Swaps in a minibinder against a VRR-NUC domain-containing protein

Target sequence: MEEKEVRNYRVKERKTPDGRIQLTGSEDEEQQKVIRWAQLMCNAYPDLEMLYHVPNGGSRNRAEAAKLKRMGVRAGVPDLVLPAPHAGYAGLYIEMKVGENRTSKSQKEWLEKLTLRGYLALVCYGGNEAIDALEEYVKAPETILQIRRWD

Starting binder sequence: MRMADKKLSEVTTVDQAVQMAEEMAADQRAEGDWDNHTRAFLLAMKRYRMAKAVPSPELKARLFAAIEEVKEAVGMLPLNLPDD

Predicted starting complex, target first:
Amino acid sequence: MEEKEVRNYRVKERKTPDGRIQLTGSEDEEQQKVIRWAQLMCNAYPDLEMLYHVPNGGSRNRAEAAKLKRMGVRAGVPDLVLPAPHAGYAGLYIEMKVGENRTSKSQKEWLEKLTLRGYLALVCYGGNEAIDALEEYVKAPETILQIRRWD
Amino acid sequence: MRMADKKLSEVTTVDQAVQMAEEMAADQRAEGDWDNHTRAFLLAMKRYRMAKAVPSPELKARLFAAIEEVKEAVGMLPLNLPDD
């Protein structure tokens, strides 16, 4: 039977432009690795409790896709969000990739907008790279936000 | 092979980390894409930790200058990291 729209687990190993070797596997499997890691490490890094996934996958049903769009689903939003301020940033957004999958135009536009608004916006190839980025981020000093709402 | 092409685990000295950062900053501007942002962030944090651990004043200044260059090249906001 046909597997609808699941293309990314035919991923081949390839070298990224910065020389890293990517593991083969689906984005879903690599992201689950990240989520399991974050759950195990919450005691060491409490802010990881706030890590959440933005569900970008959807129904093939045109009516349901249109409903989700009306409810505010946006193409290109990064897969993972940690809304805790560290390292001088307001929060962290991660776009997950595997193999030769590249960021789309809408994904690049989102990463740029997020960066300009003070977020750390990253593309991570494989779960281990995302884990490294998350760990370094939460280990970094908390960002000091001095917002004086009534002054 | 340039330092920017090496794995982060192969970078063991402050001088190597500085050289990698400078090469990555130049590449990032030339490439103009997001693939280098994660490595730039990880390298910046590695160098910050190295500077805190065993700093000489001169080497610390080089590390901080290279960190700022990487951050500017990738469009990162300044890190608000404490002094030693």

The site on the target comprised a strand (Leu120 to Tyr125), helical stretches from Lys108 to Thr115 and Glu129 to Tyr137, and loops around Tyr89 and Pro141. The starting binder laid its second helix across the strand and helices, and its C-terminal loop against the target's loops. All structures and effects described here came from prediction rather than measurement and may not reflect real binding. Each candidate was made from, and compared with, the best design so far, called the parent.

The first candidate carried L42K. Binder Leu42, in the second helix, rested against target Asp132 and Glu136. The mutant was classified as affinity-reducing in the prediction, and the starting design remained the parent. No reliable pose emerged for Lys42. Lysine might seem a natural partner for acidic residues, but leucine may have been fitting against their carbon stems, a role that charge could not fill.

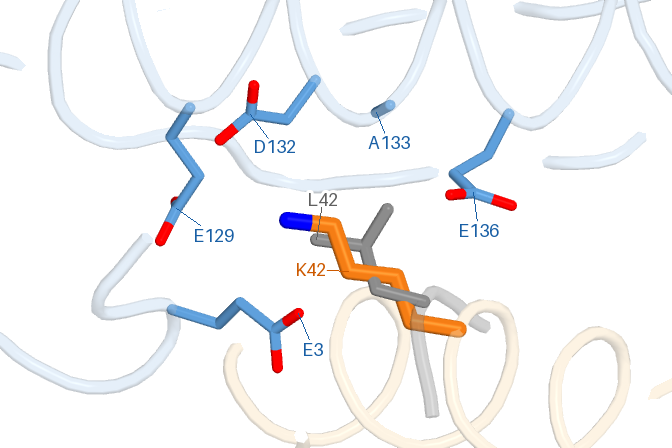
L42K near target Asp132 and Glu136, with the old side chain gray, the new one orange and target residues blue. Only one of the repeated predictions is pictured each time, with dashes for its possible hydrogen bonds; the text goes by what most predictions agree on, which may be fewer bonds.

Next came D35Y. Binder Asp35, early in the same helix, touched target Tyr125 and hydrogen bonded to it. Predicted binding deteriorated after this swap. The variant could not be placed with confidence. A bulky ring probably could not reproduce the short carboxylate's hydrogen bond.

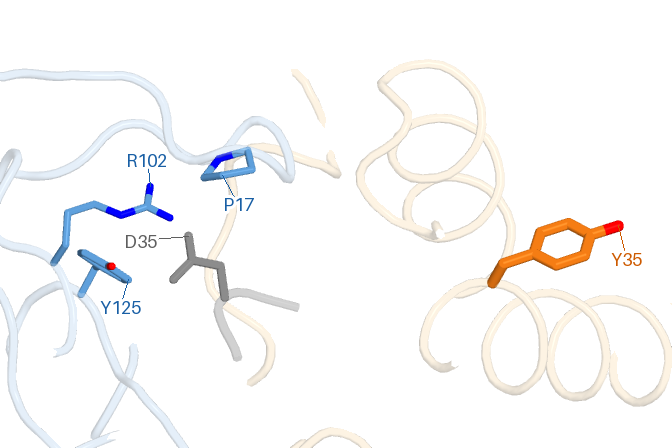
D35Y laid onto the earlier design's pose, with target Pro17, Arg102 and Tyr125.

L42I replaced the binder leucine that lay against target Asp132 and Glu136 with its isomer. Owing to this swap, the modeled complex weakened. The pose was again uncertain. Isoleucine is equally hydrophobic but branches closer to the backbone, so this result and L42K together suggested that leucine's shape mattered.

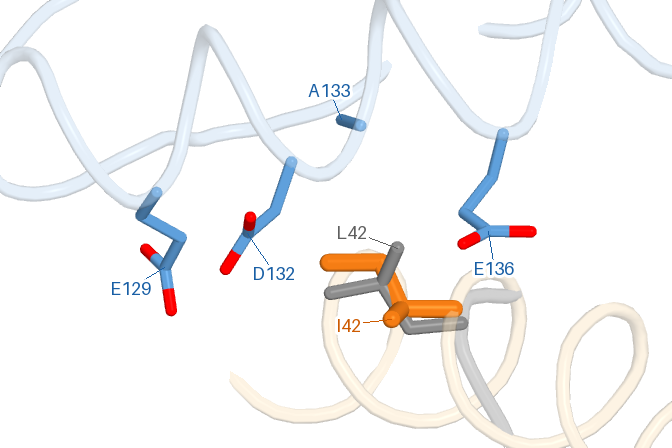
L42I with target Glu129, Asp132, Ala133 and Glu136.

L79H changed the binder's C-terminal loop, where Leu79 touched target Ala87 and Tyr89. The substitution was predicted to enhance affinity, and this candidate became the parent. His79 stayed against Ala87 but no longer reached Tyr89. These contacts did not explain the gain.

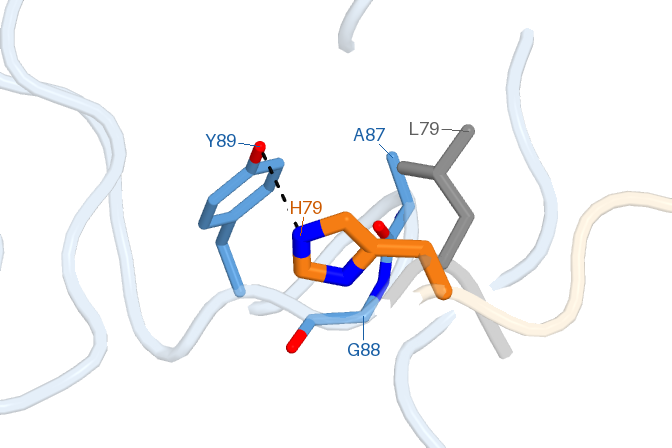
L79H with target Ala87, Gly88 and Tyr89.

The following candidate combined R47L and H79L. Binder Arg47, in the second helix, had no consistent target contact, and His79 touched target Ala87. When the pair was modeled, the complex was greatly stabilized, and both swaps were carried forward. Leu47 made no lasting contact either. In the binder's loop, Leu79 and Pro78 now lay against target Tyr89, and Asn80 formed a backbone-to-backbone hydrogen bond with target Ala87. Because position 79 had reverted, this design differed from the start only by R47L, which therefore accounted for the gain over the start. Leucine may have improved the binder's internal packing and so helped to position the loop.

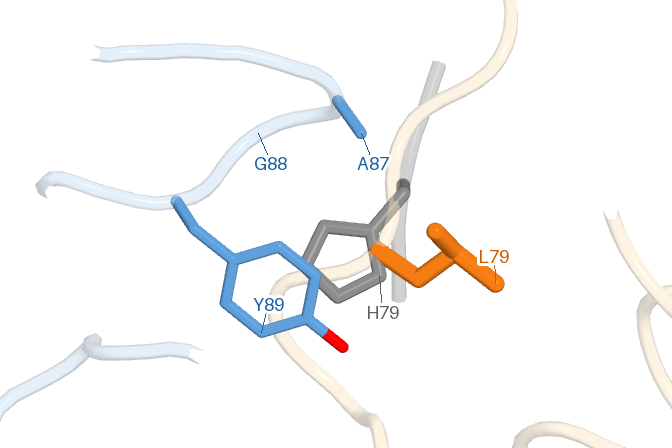
H79L with target Ala87, Gly88 and Tyr89.

L79T and L81V were then made together. Binder Leu79 leaned on target Tyr89, and Leu81 on target Ala87. The double mutant was classified as reducing predicted affinity and was set aside. Neither new residue kept hold of the target, and the Pro78 contact and Asn80 hydrogen bond also disappeared. The shorter, beta-branched side chains may have unseated the loop, though their separate effects were unknown.

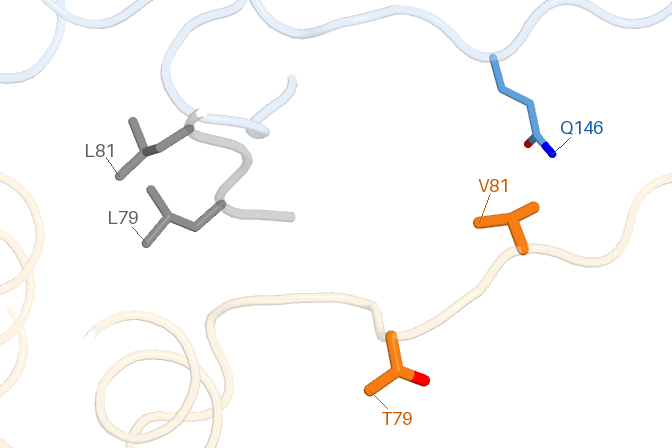
L81V and L79T near target Gln146, with the old binder laid onto the new pose.

R49Q altered binder Arg49 in the second helix, which formed a salt bridge with target Glu136 while sitting near the like charge of target Lys139. Predicted binding remained comparable, and the parent was kept. Gln49 only grazed Glu136. Removing the charge gave up both an attraction and a repulsion, which may each have been modest.

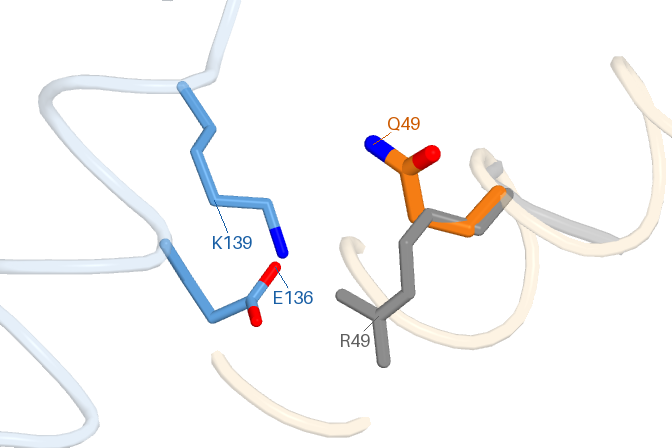
R49Q with target Glu136 and Lys139.

W34P was tried at the start of the binder's second helix, where Trp34 covered target Leu111, Glu112 and Ala121. With this swap, the modeled complex held about as well as before, and the parent stood. Pro34 had no persistent contact with the target. The tryptophan apparently contributed less than its size suggested, or proline, which often suits a helix's first turn, made up for the loss.

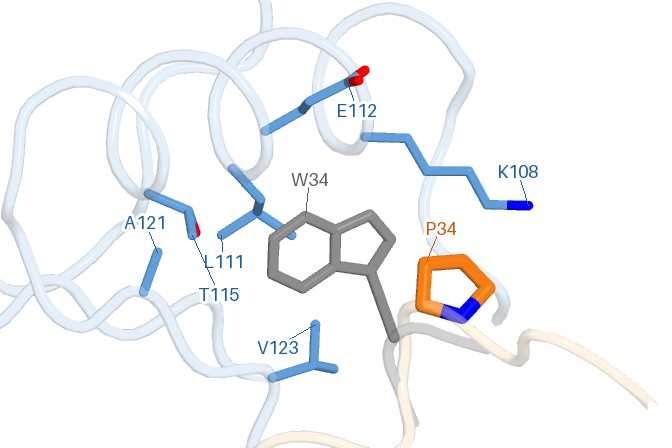
W34P with target Lys108, Leu111, Glu112 and Ala121.

Another candidate paired W34K with L79Y. Binder Trp34 lay over target Leu111, Glu112 and Ala121, and Leu79 against target Tyr89. These substitutions were predicted to reduce affinity and were dropped. Lys34 found no stable partner, while Tyr79 still touched Tyr89. Binder Thr38 gained contact with target Leu122, but the Asn80 hydrogen bond was lost. Since W34P had been tolerated, losing the tryptophan was unlikely to be the whole explanation. The new charge, the larger loop residue or both could have been responsible.

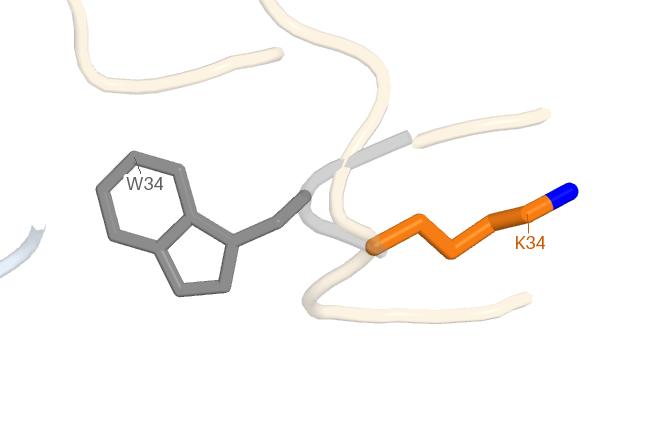
W34K, with the old binder laid onto the new pose and no target residue close enough to draw.

F41N changed the middle of the binder's second helix, where Phe41 nestled among target Leu120, Leu122, Glu136 and Tyr137. When it was modeled, the complex was severely destabilized. Asn41 touched only Leu122. Binder Leu42 lost target Glu136, Met45 lost target Ala140, and the Asn80 hydrogen bond broke. Binder Asp35 gained a salt bridge with target Arg102 and a hydrogen bond to the backbone of target Thr103, which did not compensate. A small polar side chain probably left this largely hydrophobic patch unfilled and let the binder shift.

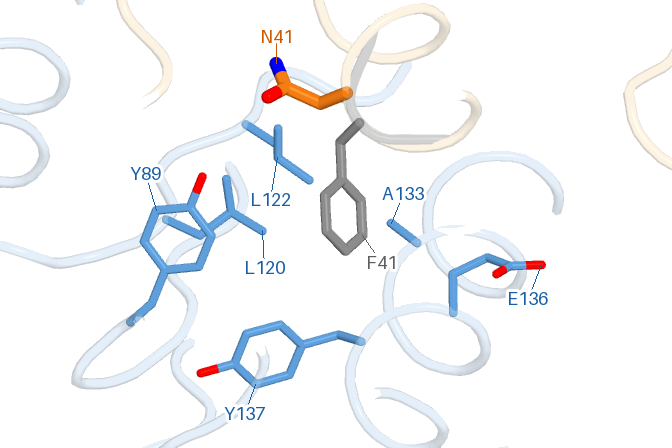
F41N with target Leu120, Leu122, Glu136 and Tyr137.

R49F put a ring in place of the binder arginine that paired with target Glu136 near Lys139. The mutant was classified as roughly neutral for predicted affinity and was not adopted. Phe49 rested against Lys139. As with glutamine, the salt bridge appeared dispensable.

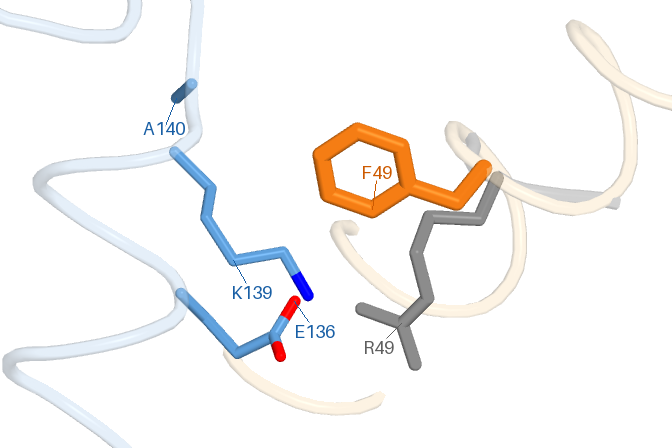
R49F with target Glu136, Lys139 and Ala140.

R49D reversed the charge of binder Arg49, the partner of target Glu136 and neighbor of Lys139. Predicted binding after this swap remained comparable, so arginine stayed. Asp49 sat near the like charge of Glu136 without an evident penalty. Tolerance of amide, aromatic and acidic side chains suggested a peripheral position where water screened the charges.

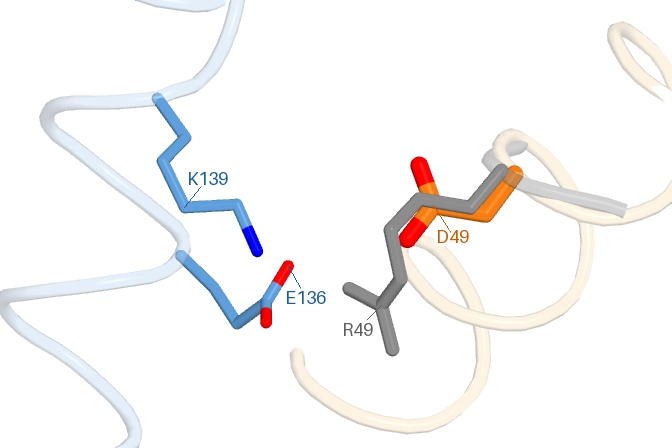
R49D with target Glu136 and Lys139.

Y48I changed the neighboring residue, binder Tyr48, which in the parent lay against target Pro141. Owing to this swap, the predicted complex weakened, and the parent was retained. Ile48 fell out of contact, and binder Met45 lost target Ala140. Aromatic rings stack well on proline, and isoleucine probably lacked the reach and flat face to do the same.

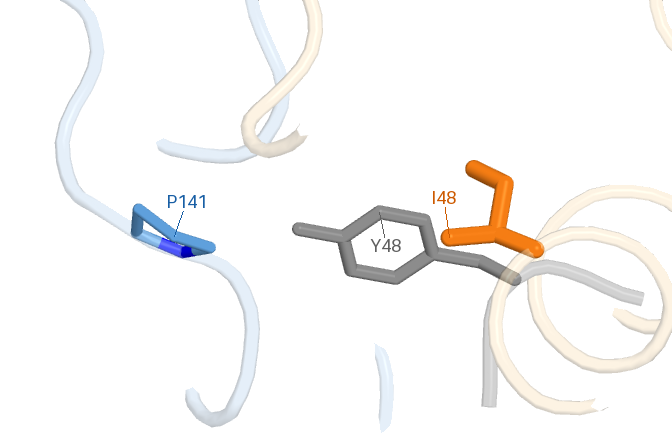
Y48I with target Pro141.

V74Y lay in the binder's third helix, where Val74 had no regular contact with the target. The substitution was predicted to enhance affinity, and the candidate became the parent. Tyr74 did not engage the target either, so contacts offered no explanation. An indirect effect on the binder's fold or the adjoining loop was possible.

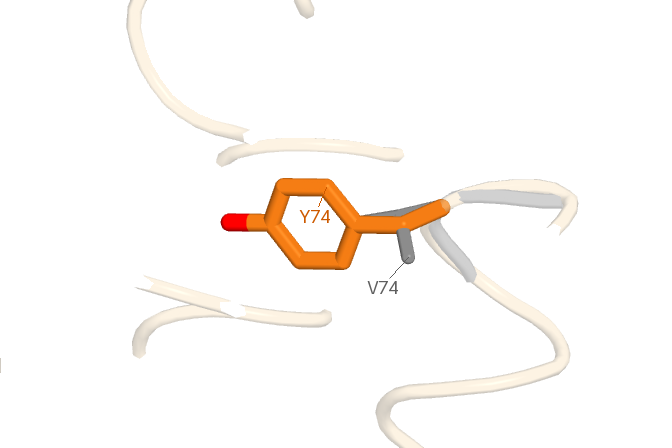
V74Y, with no target residue close enough to draw.

M45A shortened binder Met45, which reached from the second helix to target Glu136 and Ala140. When this swap was modeled, the complex was destabilized, so methionine stayed. Ala45 touched only Glu136. Other contacts went too: binder Tyr48 with target Pro141, Pro78 with target Gly118, and Leu79 with target Tyr89. The long nonpolar side chain probably filled space that supported both helix and loop against the target.

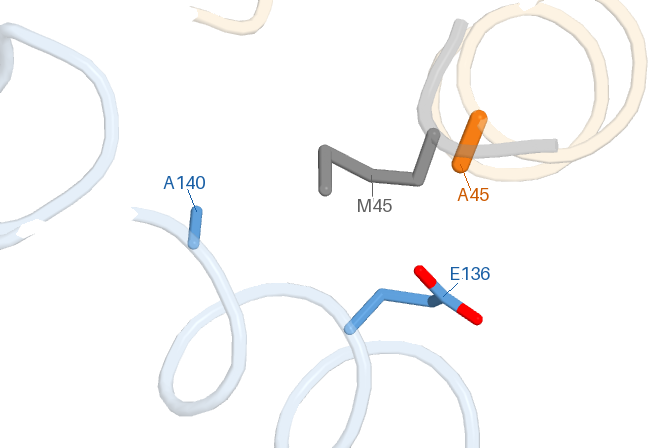
M45A with target Glu136 and Ala140.

M76Q and L79E were combined in the binder's loop, where Met76 just brushed target Tyr89 and Leu79 rested on it. The double mutant was classified as affinity-reducing in the prediction and was not carried forward. Neither Gln76 nor Glu79 held a target contact, and both the Tyr48 contact with target Pro141 and the Asn80 hydrogen bond were lost. Polar side chains may have preferred water to the tyrosine ring, although neither swap was tested alone.

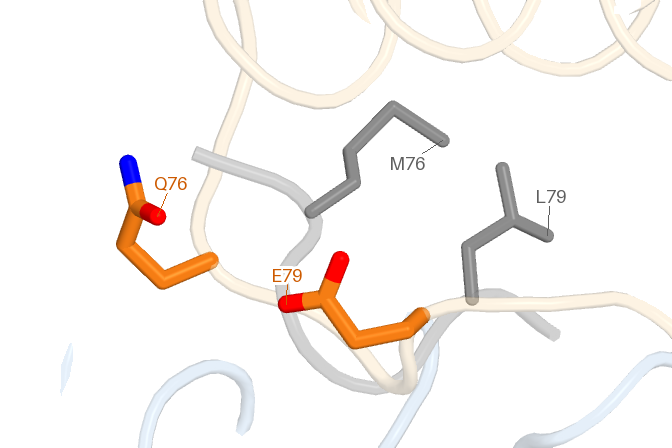
M76Q and L79E, with the old binder laid onto the new pose and no target residue close enough to draw.

P78A changed the same loop, where binder Pro78 touched target Tyr89 and Gly118. Predicted binding improved after this swap, and the candidate became the parent. Ala78 kept the contact with Tyr89 but not with Gly118. The contacts alone did not account for the gain; removing proline's backbone constraint may have let the loop settle more comfortably.

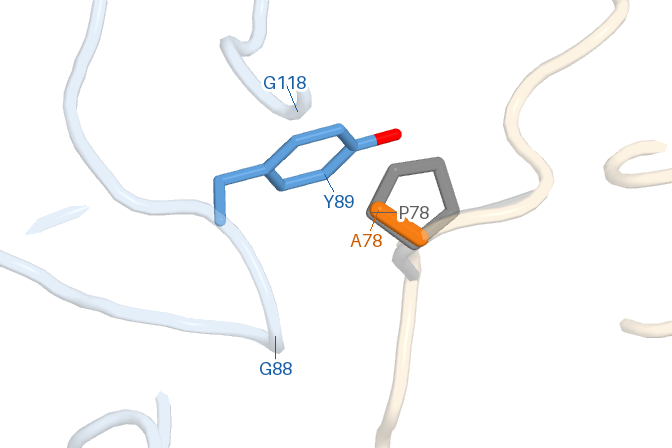
P78A with target Gly88, Tyr89 and Gly118.

This was the best design overall. It carried R47L, V74Y and P78A, had a confidently modeled interface, and was predicted to bind far better than the start.

Final binder sequence: MRMADKKLSEVTTVDQAVQMAEEMAADQRAEGDWDNHTRAFLLAMKLYRMAKAVPSPELKARLFAAIEEVKEAYGMLALNLPDD

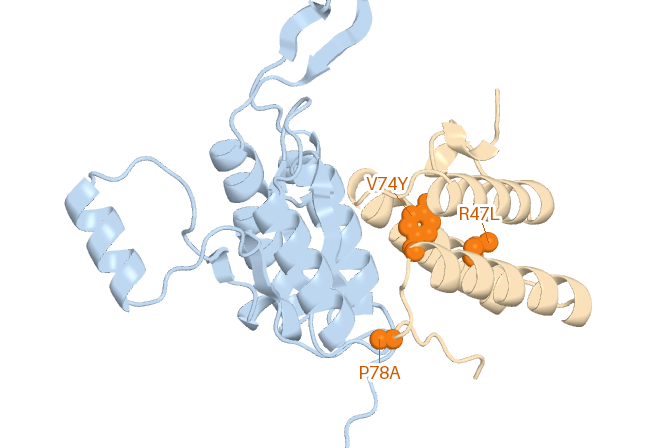
The whole final complex, with the target pale blue, the binder pale orange and the side chains that differ from the start as orange spheres.

Against this target, the predictions favored a helix with a large hydrophobic center. Binder Phe41 covered target Leu120, Leu122 and Tyr137, supported by Leu42 against Asp132 and Glu136, the long Met45 against Glu136 and Ala140, and the Tyr48 ring against Pro141. Asp35 was preferred to tyrosine as the hydrogen-bond partner of target Tyr125. Binder Thr38 hydrogen bonded to the backbone of target Val123, but was never varied.

They also favored a loop lying along target Ala87 and Tyr89, with alanine rather than proline at binder position 78, the Asn80 backbone hydrogen bond intact, and leucines at 79 and 81, although histidine at 79 had helped in the starting design. Leu47 and Tyr74 were favored without steady target contact, whereas position 49 accepted varied chemistry and position 34 accepted proline. The changes to avoid, by these predictions, were a small polar residue at 41, lysine or isoleucine at 42, smaller side chains at 45 or 48, and paired swaps that made the loop's contact residues shorter or more polar.